Side-chain recognition in a minibinder for a Panacea domain protein

The target is the antitoxin SocA-like Panacea domain-containing protein from Bacillota.

Target sequence: MYAAMDLAKYIVSKCTKENVPISNLQLQKILYYIQKEFLHKRGTIAFNDSIEAWQFGPVVPRVYYFFSGAGSMPILMQYNIKIGKDDEKLIDSIVEEKRSLNPWEMVEDTHRPNGAWDSIYRDGRGASDVIPVKMIVERG

Starting minibinder sequence: DLEKYLKKIEKIADEPDPPPDTGFAVELLENYIEKRKKGKGKKKDLKKYEKILEKLRKKFKKFRRRRRR

Computed backbone of the complex, before any changes:
Amino acid sequence: MYAAMDLAKYIVSKCTKENVPISNLQLQKILYYIQKEFLHKRGTIAFNDSIEAWQFGPVVPRVYYFFSGAGSMPILMQYNIKIGKDDEKLIDSIVEEKRSLNPWEMVEDTHRPNGAWDSIYRDGRGASDVIPVKMIVERG
Amino acid sequence: DLEKYLKKIEKIADEPDPPPDTGFAVELLENYIEKRKKGKGKKKDLKKYEKILEKLRKKFKKFRRRRRR
């Protein structure tokens, strides 16, 4: 298992090195997709940080605030983060697929009715509440 | 529905306190305006959304200052 910040730094570094840098919005969505895919394919979490239901989708707050200095601009920083070889292949595949999506499509996808985010956010009644791992598994 | 989200972004621009994800609203609206500039749609609506973007950027700049300290 990883800290979400280590995964975020890995993702940002990969995208910057490949000349396809991503925004904080893309980063938060990609982290959520990685967590879903690890739970689906391996029955384990990818990272142990809480995911919260914010109005534009699931967010890992510590990662969000760390990269908020970039504003809405692509994150250009690079880091030296080591990821396990088998995890790296799965993570790279998800990053490469998801970073090409339109940000509106990513928001719409995570807002799917009765999905994990929607079940917690409930039109704002659950704003900033944690999306439990069980909910991601069952409704993700 | 795109119109639903644009109205949500307008509401954020009018709120007295910026929500923590104001930066997402900025990015989404920037993407929308960029697409509209490349399309053949009416440019009058662009001026409206550019004003909304300006409001959001102000709120987001205020949010970032508080986080830097």

Every structure and every verdict on binding here is a prediction from a modeled interface, not a measurement.

The first variant changes N to H at position 31, in the binder's second helix, where the asparagine rests against target P103 and W104. It is predicted to be about as effective a binder as the parent sequence, here the starting design, and the edit is not kept. The histidine holds both contacts and also reaches target N102, so a wider footprint alone seems insufficient.

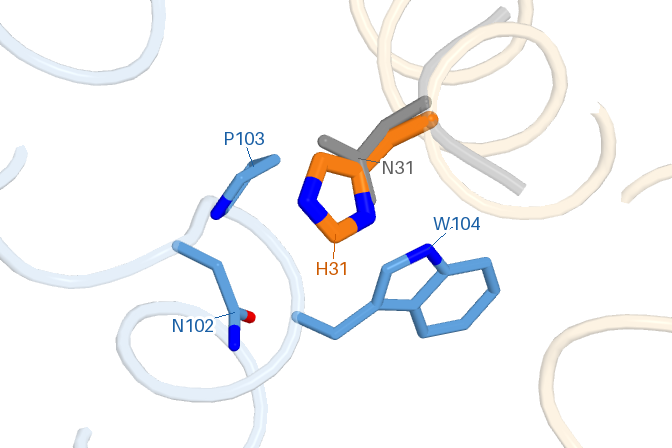
N to H at position 31 beside target N102, P103 and W104, with the old side chain gray, the new one orange and target residues blue. Dashes in these pictures mark polar contacts in a single prediction; the text goes by what most predictions agree on, which may be fewer bonds.

The next variant makes two edits in the second helix, V to I at position 26 and E to Q at position 27. The valine touches target S72, while the glutamate hydrogen-bonds to target S23 and lies against target L25. The computed verdict is that the pair is inconsequential, and it is dropped. Both new residues preserve these contacts and the glutamine adds target S72, although binder K8 leaves target F56. The hydrogen bond apparently needs no negative charge.

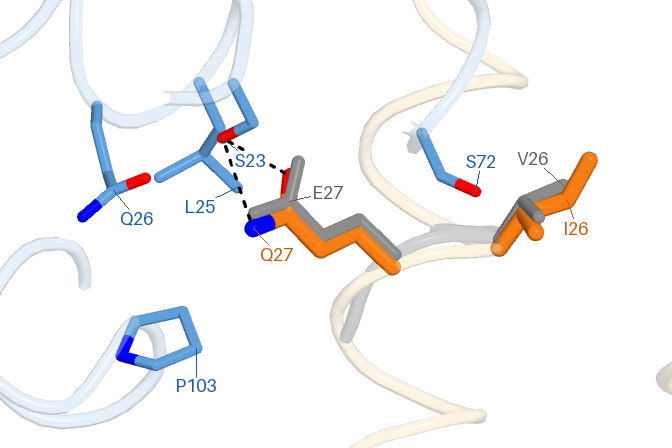
V to I at position 26 and E to Q at position 27, with target S23, L25, S72 and P103.

Another variant combines I to R at position 9, D to E at position 21 and Y to D at position 32. The first-helix isoleucine packs against target F56 and W104, and the second-helix tyrosine against W104. The aspartate, in the loop between them, lies along target W54, Q55 and F56 and hydrogen-bonds to Q55. With these edits, predicted affinity falls sharply, and the parent sequence stands. The model finds no reliable placement for the binder. Putting charges against aromatic surfaces is a plausible cause, but the three effects cannot be separated.

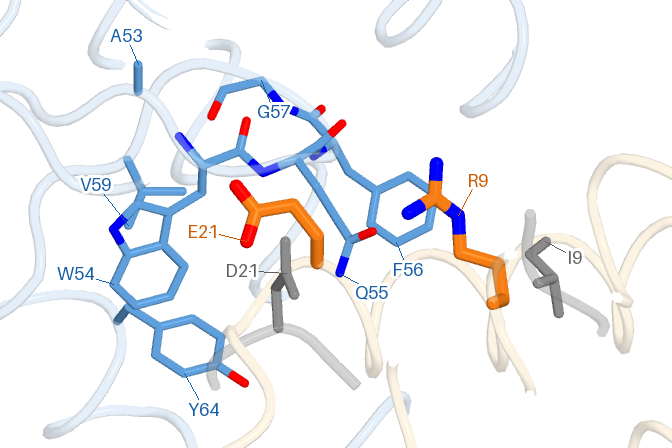
I to R at position 9 and D to E at position 21, laid onto the parent's pose near target W54, Q55 and F56.

Two second-helix edits follow, G to S at position 23 and N to F at position 31. The glycine only grazes target Y64 and S72, and the asparagine meets target P103 and W104. This variant is predicted to bind more strongly and becomes the parent sequence. The serine hydrogen-bonds to target Y64 and touches target G71, the phenylalanine covers target N102, P103 and W104, and binder E27 gains target P103. Histidine reaches the same residues without benefit, so the gain may come from the less polar ring, the serine's hydrogen bond or both.

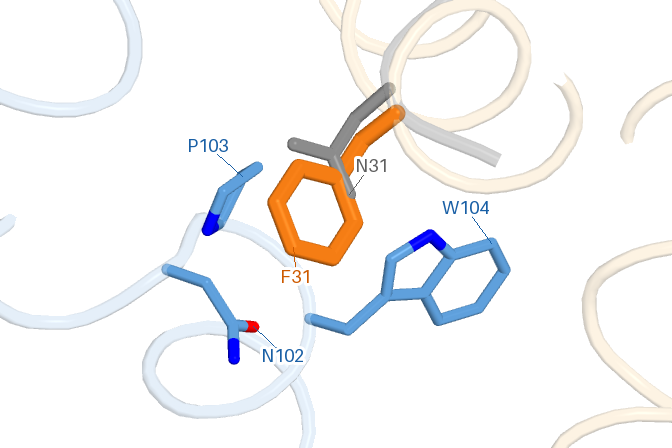
N to F at position 31, with target N102, P103 and W104.

The next edits are L to M at position 6, in the first helix, and F to M at position 60, in the third. The leucine contacts target W104 and the phenylalanine target G71. Binding is expected to be on par with that of the parent sequence, which stays unchanged. Each methionine inherits its predecessor's contact, suggesting that these sites accept nonpolar side chains of different shapes.

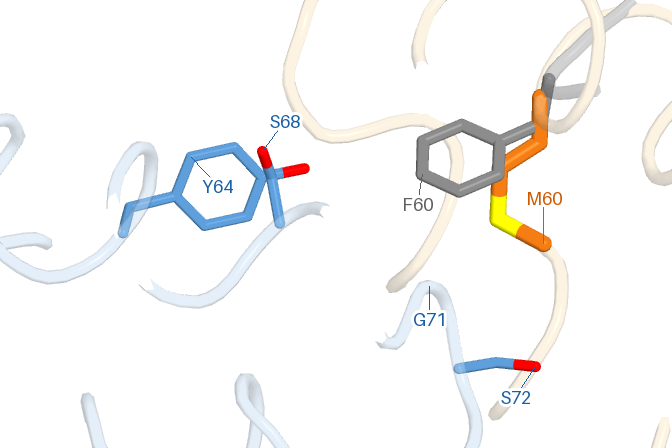
F to M at position 60, with target Y64, S68, G71 and S72.

One variant edits every helix: Y to F at position 5, A to I at position 25 and F to N at position 60. The tyrosine packs against target W104, V107 and H111 and hydrogen-bonds to H111. The alanine faces target F56, and the phenylalanine target G71. With these installed, the binder is predicted to be far inferior, and none is retained. F5 now meets target F56 and W104, I25 still meets F56, and N60 scarcely reaches the target. Binder R64 gains target G71, but binder L6 and I9 lose W104 and binder I12 loses F56. Bulk at position 25 may displace the first helix, though no edit can be singled out.

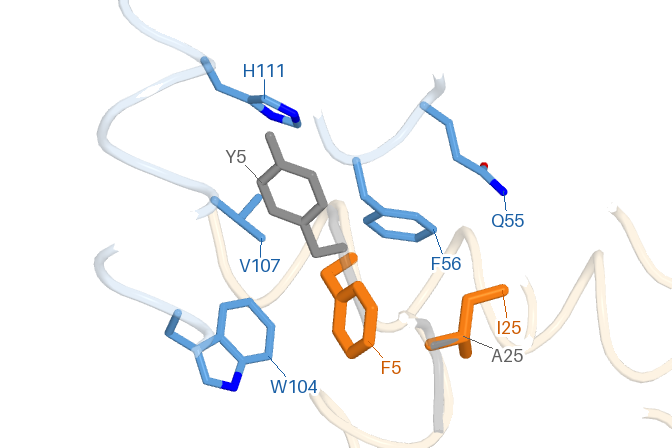
Y to F at position 5 and A to I at position 25, with target F56, W104, V107 and H111.

Near the end of the third helix, R to M at position 67 replaces an arginine that leans on target Y65. The variant is modeled as an equally effective binder and is set aside. Methionine makes the same contact, while binder D21 loses target F56. The long side chain probably matters more here than its charge.

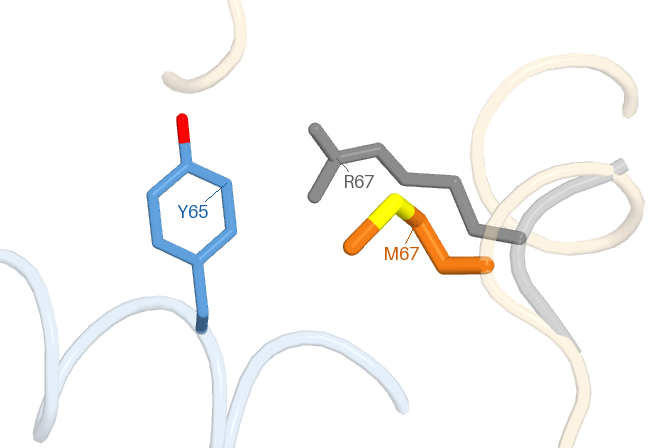
R to M at position 67, with target Y65.

The following variant pairs L to F at position 2 with F to M at position 24. The leucine, at the start of the first helix, touches target W104. The second-helix phenylalanine sits among target N24, L25, F56 and Y64. The predicted effect is negligible, so the parent sequence remains. F2 keeps W104, and M24 trades target N24 for Q28 while holding the rest. Flexible methionine seems able to fill this largely hydrophobic pocket.

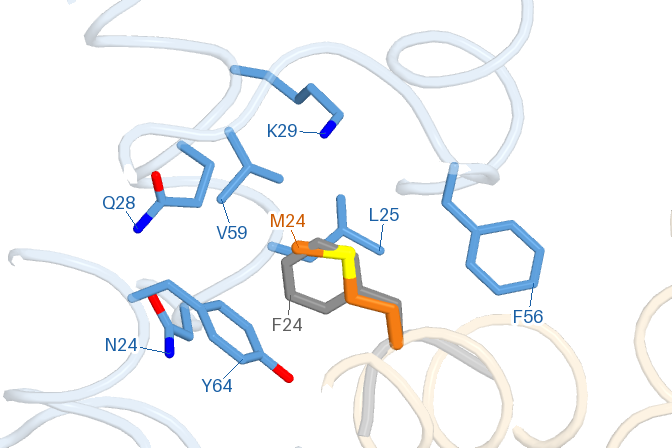
F to M at position 24, with target N24, L25, Q28, F56 and Y64.

Next come D to I at position 21 and E to D at position 27. The loop aspartate contacts target W54, Q55 and F56, with a hydrogen bond to Q55. The glutamate hydrogen-bonds to target S23 and touches target L25 and P103. Modeled affinity drops steeply, and both edits are discarded. I21 packs only against W54 and bonds to Q55 through the backbone, while D27 meets target L25 and S72 without bonding to S23. Binder F24 gains target Q28, but binder F60 and R64 lose target G71 and G69. The lost side-chain hydrogen bonds may have helped to seat the whole binder.

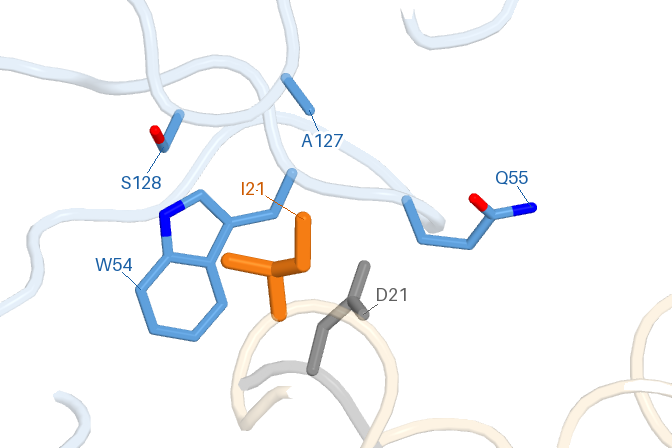
D to I at position 21, with the old binder laid onto the new pose near target W54 and Q55.

In the first helix, I to V at position 9 and I to S at position 12 replace side chains resting on target W104 and F56, respectively. The variant is predicted to bind much less strongly than the parent sequence and is not adopted. V9 contacts F56 instead of W104, and S12 hydrogen-bonds to target Q55. Binder D21 shifts its hydrogen bond from Q55 to the backbone of F56, binder E27 loses target P103, and binder Y5 gains target E108. The new contacts probably cannot make up for thinner nonpolar cover over the two aromatic rings.

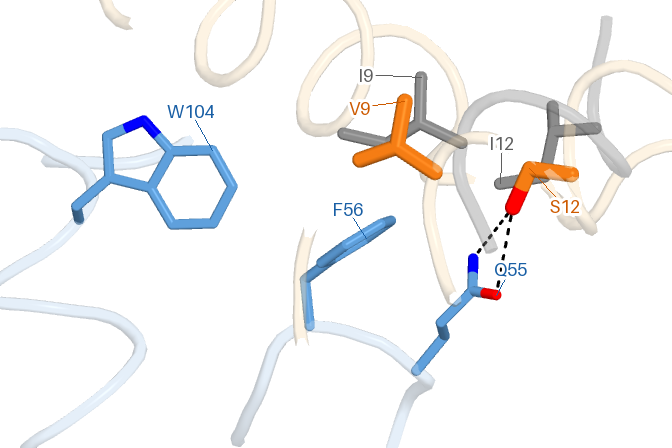
I to V at position 9 and I to S at position 12, with target Q55, F56 and W104.

The edit F to W at position 63 alters a third-helix residue with no consistent target contact. Binding is expected to be stronger, and this variant becomes the parent sequence. The tryptophan packs against target Y65 and S68. As the sole edit it earns the credit, most likely because its larger ring system spans a gap that phenylalanine leaves open.

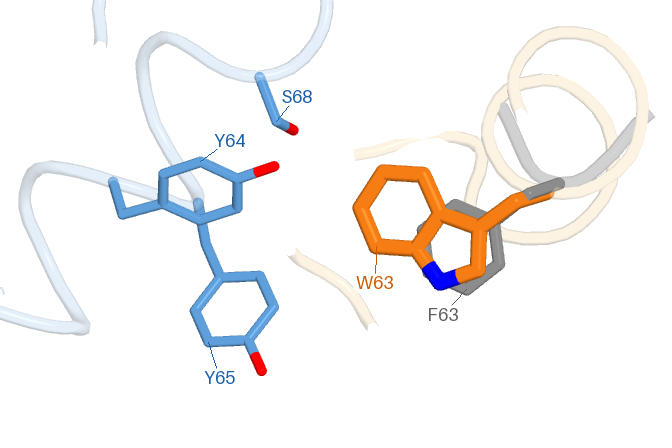
F to W at position 63, with target Y64, Y65 and S68.

Another variant makes D to T at position 21 and F to L at position 24. The aspartate lies along target W54, Q55 and F56 and hydrogen-bonds to Q55, while the phenylalanine contacts target N24, L25, F56, V59 and Y64. The result is predicted to be an inferior binder and is dropped. T21 retains only F56, and L24 gives up N24 and V59. Binder L28 gains target L25, but binder Y32 loses target W104. The missing hydrogen bond, a less filled pocket or both could be responsible.

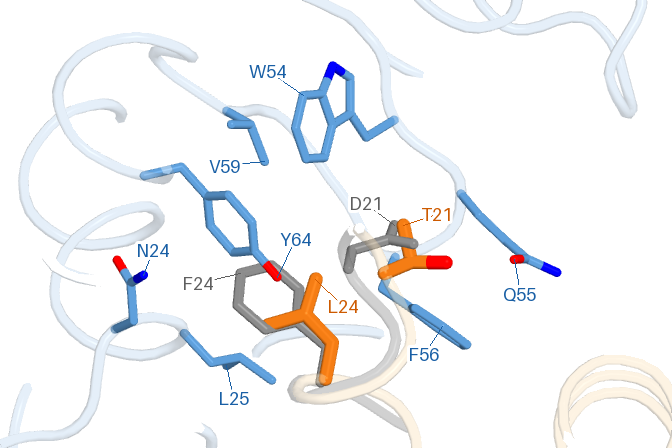
D to T at position 21 and F to L at position 24, with target N24, W54, Q55, F56 and V59.

On its own, E to D at position 27 shortens the side chain that bonds to target S23 and touches target L25 and P103. This variant is computed to be a weaker binder, and the glutamate stays. Aspartate keeps S23 and L25 but loses P103, so reach may count in this parent sequence.

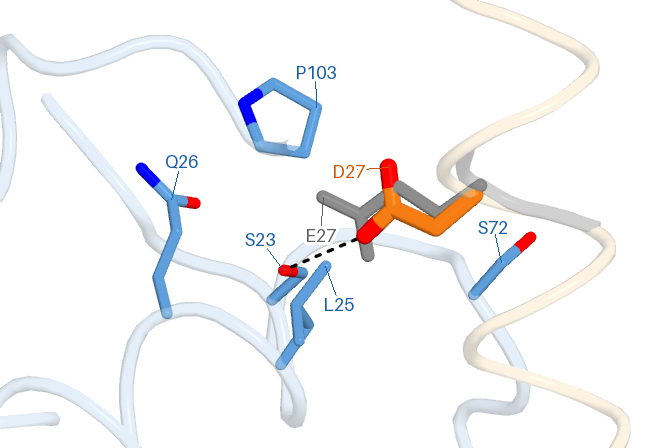
E to D at position 27, with target S23, L25 and P103.

The edit Y to I at position 5 removes the first-helix ring that contacts target W104 and V107 and hydrogen-bonds to target H111. The predicted verdict is neutral, and the edit is not carried forward here. Isoleucine touches only W104. The bond to H111 therefore looks dispensable, making its loss an unlikely sole explanation for the earlier setback involving phenylalanine at this position.

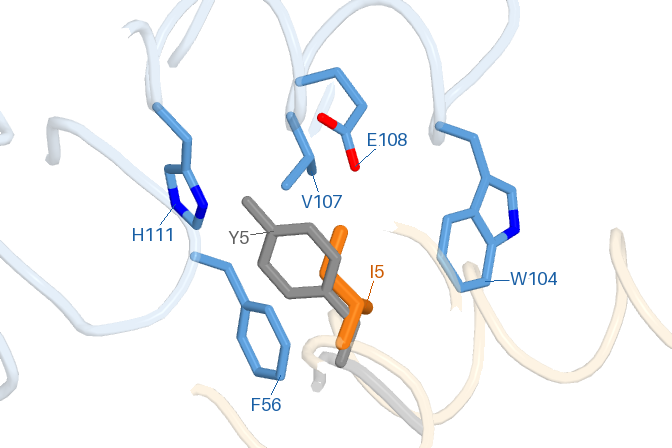
Y to I at position 5, with target W104, V107 and H111.

In the second helix, L to F at position 28 enlarges a residue nestled among target F56, P103, W104 and V107, with a backbone hydrogen bond to W104. Predicted affinity falls, and the leucine is retained. Phenylalanine keeps only the packing against W104 and V107, while binder I9 loses W104 and binder E30 loses its hydrogen bond to target S72. The rigid ring probably fits poorly and pushes neighboring contacts apart.

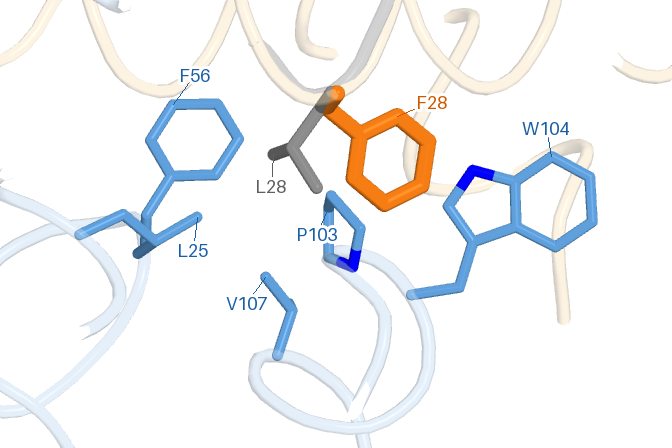
L to F at position 28, with target F56, P103, W104 and V107.

A further variant combines L to K at position 2, Y to I at position 5 and R to Y at position 64. The leucine touches target W104, and the tyrosine meets target W104, V107 and H111. The third-helix arginine rests on target G69 and hydrogen-bonds to its backbone. The variant is predicted to bind more strongly and becomes the parent sequence. K2 still contacts W104, and I5 contacts W104 and V107. The new tyrosine lies against target S68 and G69, and binder W63 gains target Y64. Since isoleucine alone is neutral, broader third-helix packing is an attractive explanation, though the lysine or the combination may contribute.

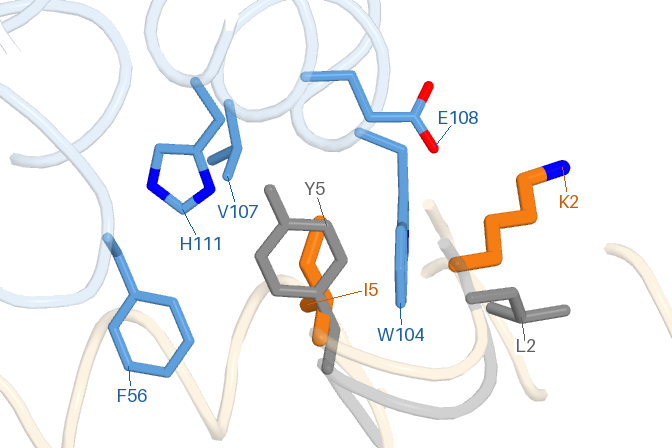
L to K at position 2 and Y to I at position 5, with target W104, V107 and H111.

On this parent sequence, E to D at position 27 again replaces a glutamate bonded to target S23 and touching target L25 and P103. Binding is expected to be about equal, and the edit is not kept. Aspartate still loses P103, but now touches target S72 while keeping L25 and the bond to S23. That may compensate, although the contacts do not settle why the same edit fares differently in the two backgrounds.

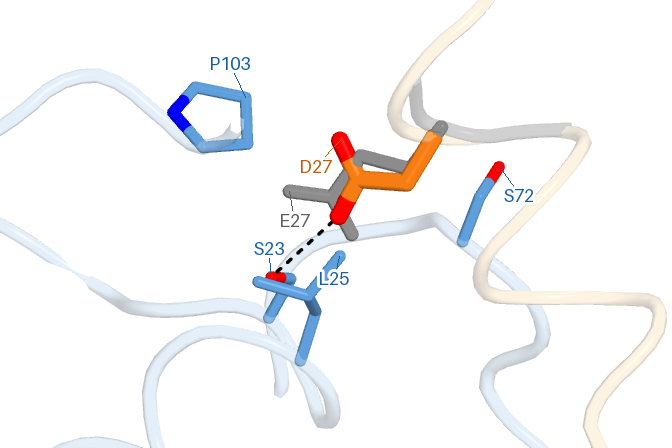
E to D at position 27, with target S23, L25, S72 and P103.

The best design overall carries K2, I5, S23, F31, W63 and Y64. It is predicted to bind far better than the starting design, with a confidently modeled interface.

Final sequence: DKEKILKKIEKIADEPDPPPDTSFAVELLEFYIEKRKKGKGKKKDLKKYEKILEKLRKKFKKWYRRRRR

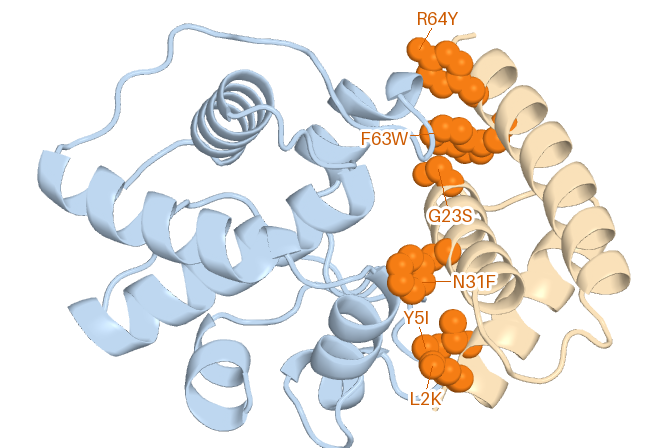
The final complex, with the target pale blue, the binder pale orange and side chains that differ from the start as orange spheres.

The predictions favor a binder that covers target F56 and W104 with well-fitted nonpolar side chains: isoleucine at positions 9 and 12, leucine at 28, and phenylalanine or methionine at 24. They also favor tryptophan at 63 against target Y65 and S68. Serine at 23, phenylalanine at 31 and tyrosine at 64 belong to favored combinations, without individual proof. Among the polar contacts, aspartate at 21 is worth keeping for its bond to target Q55, and glutamate at 27 is the safer partner for target S23. Positions 2, 5, 6 and 67 tolerate some variety, and 60 accepts methionine. The changes to avoid are a phenylalanine at 28 and, on evidence from combined edits only, charges at 9 and 32, smaller residues at 9 and 12, bulk at 25 and a small polar residue at 60.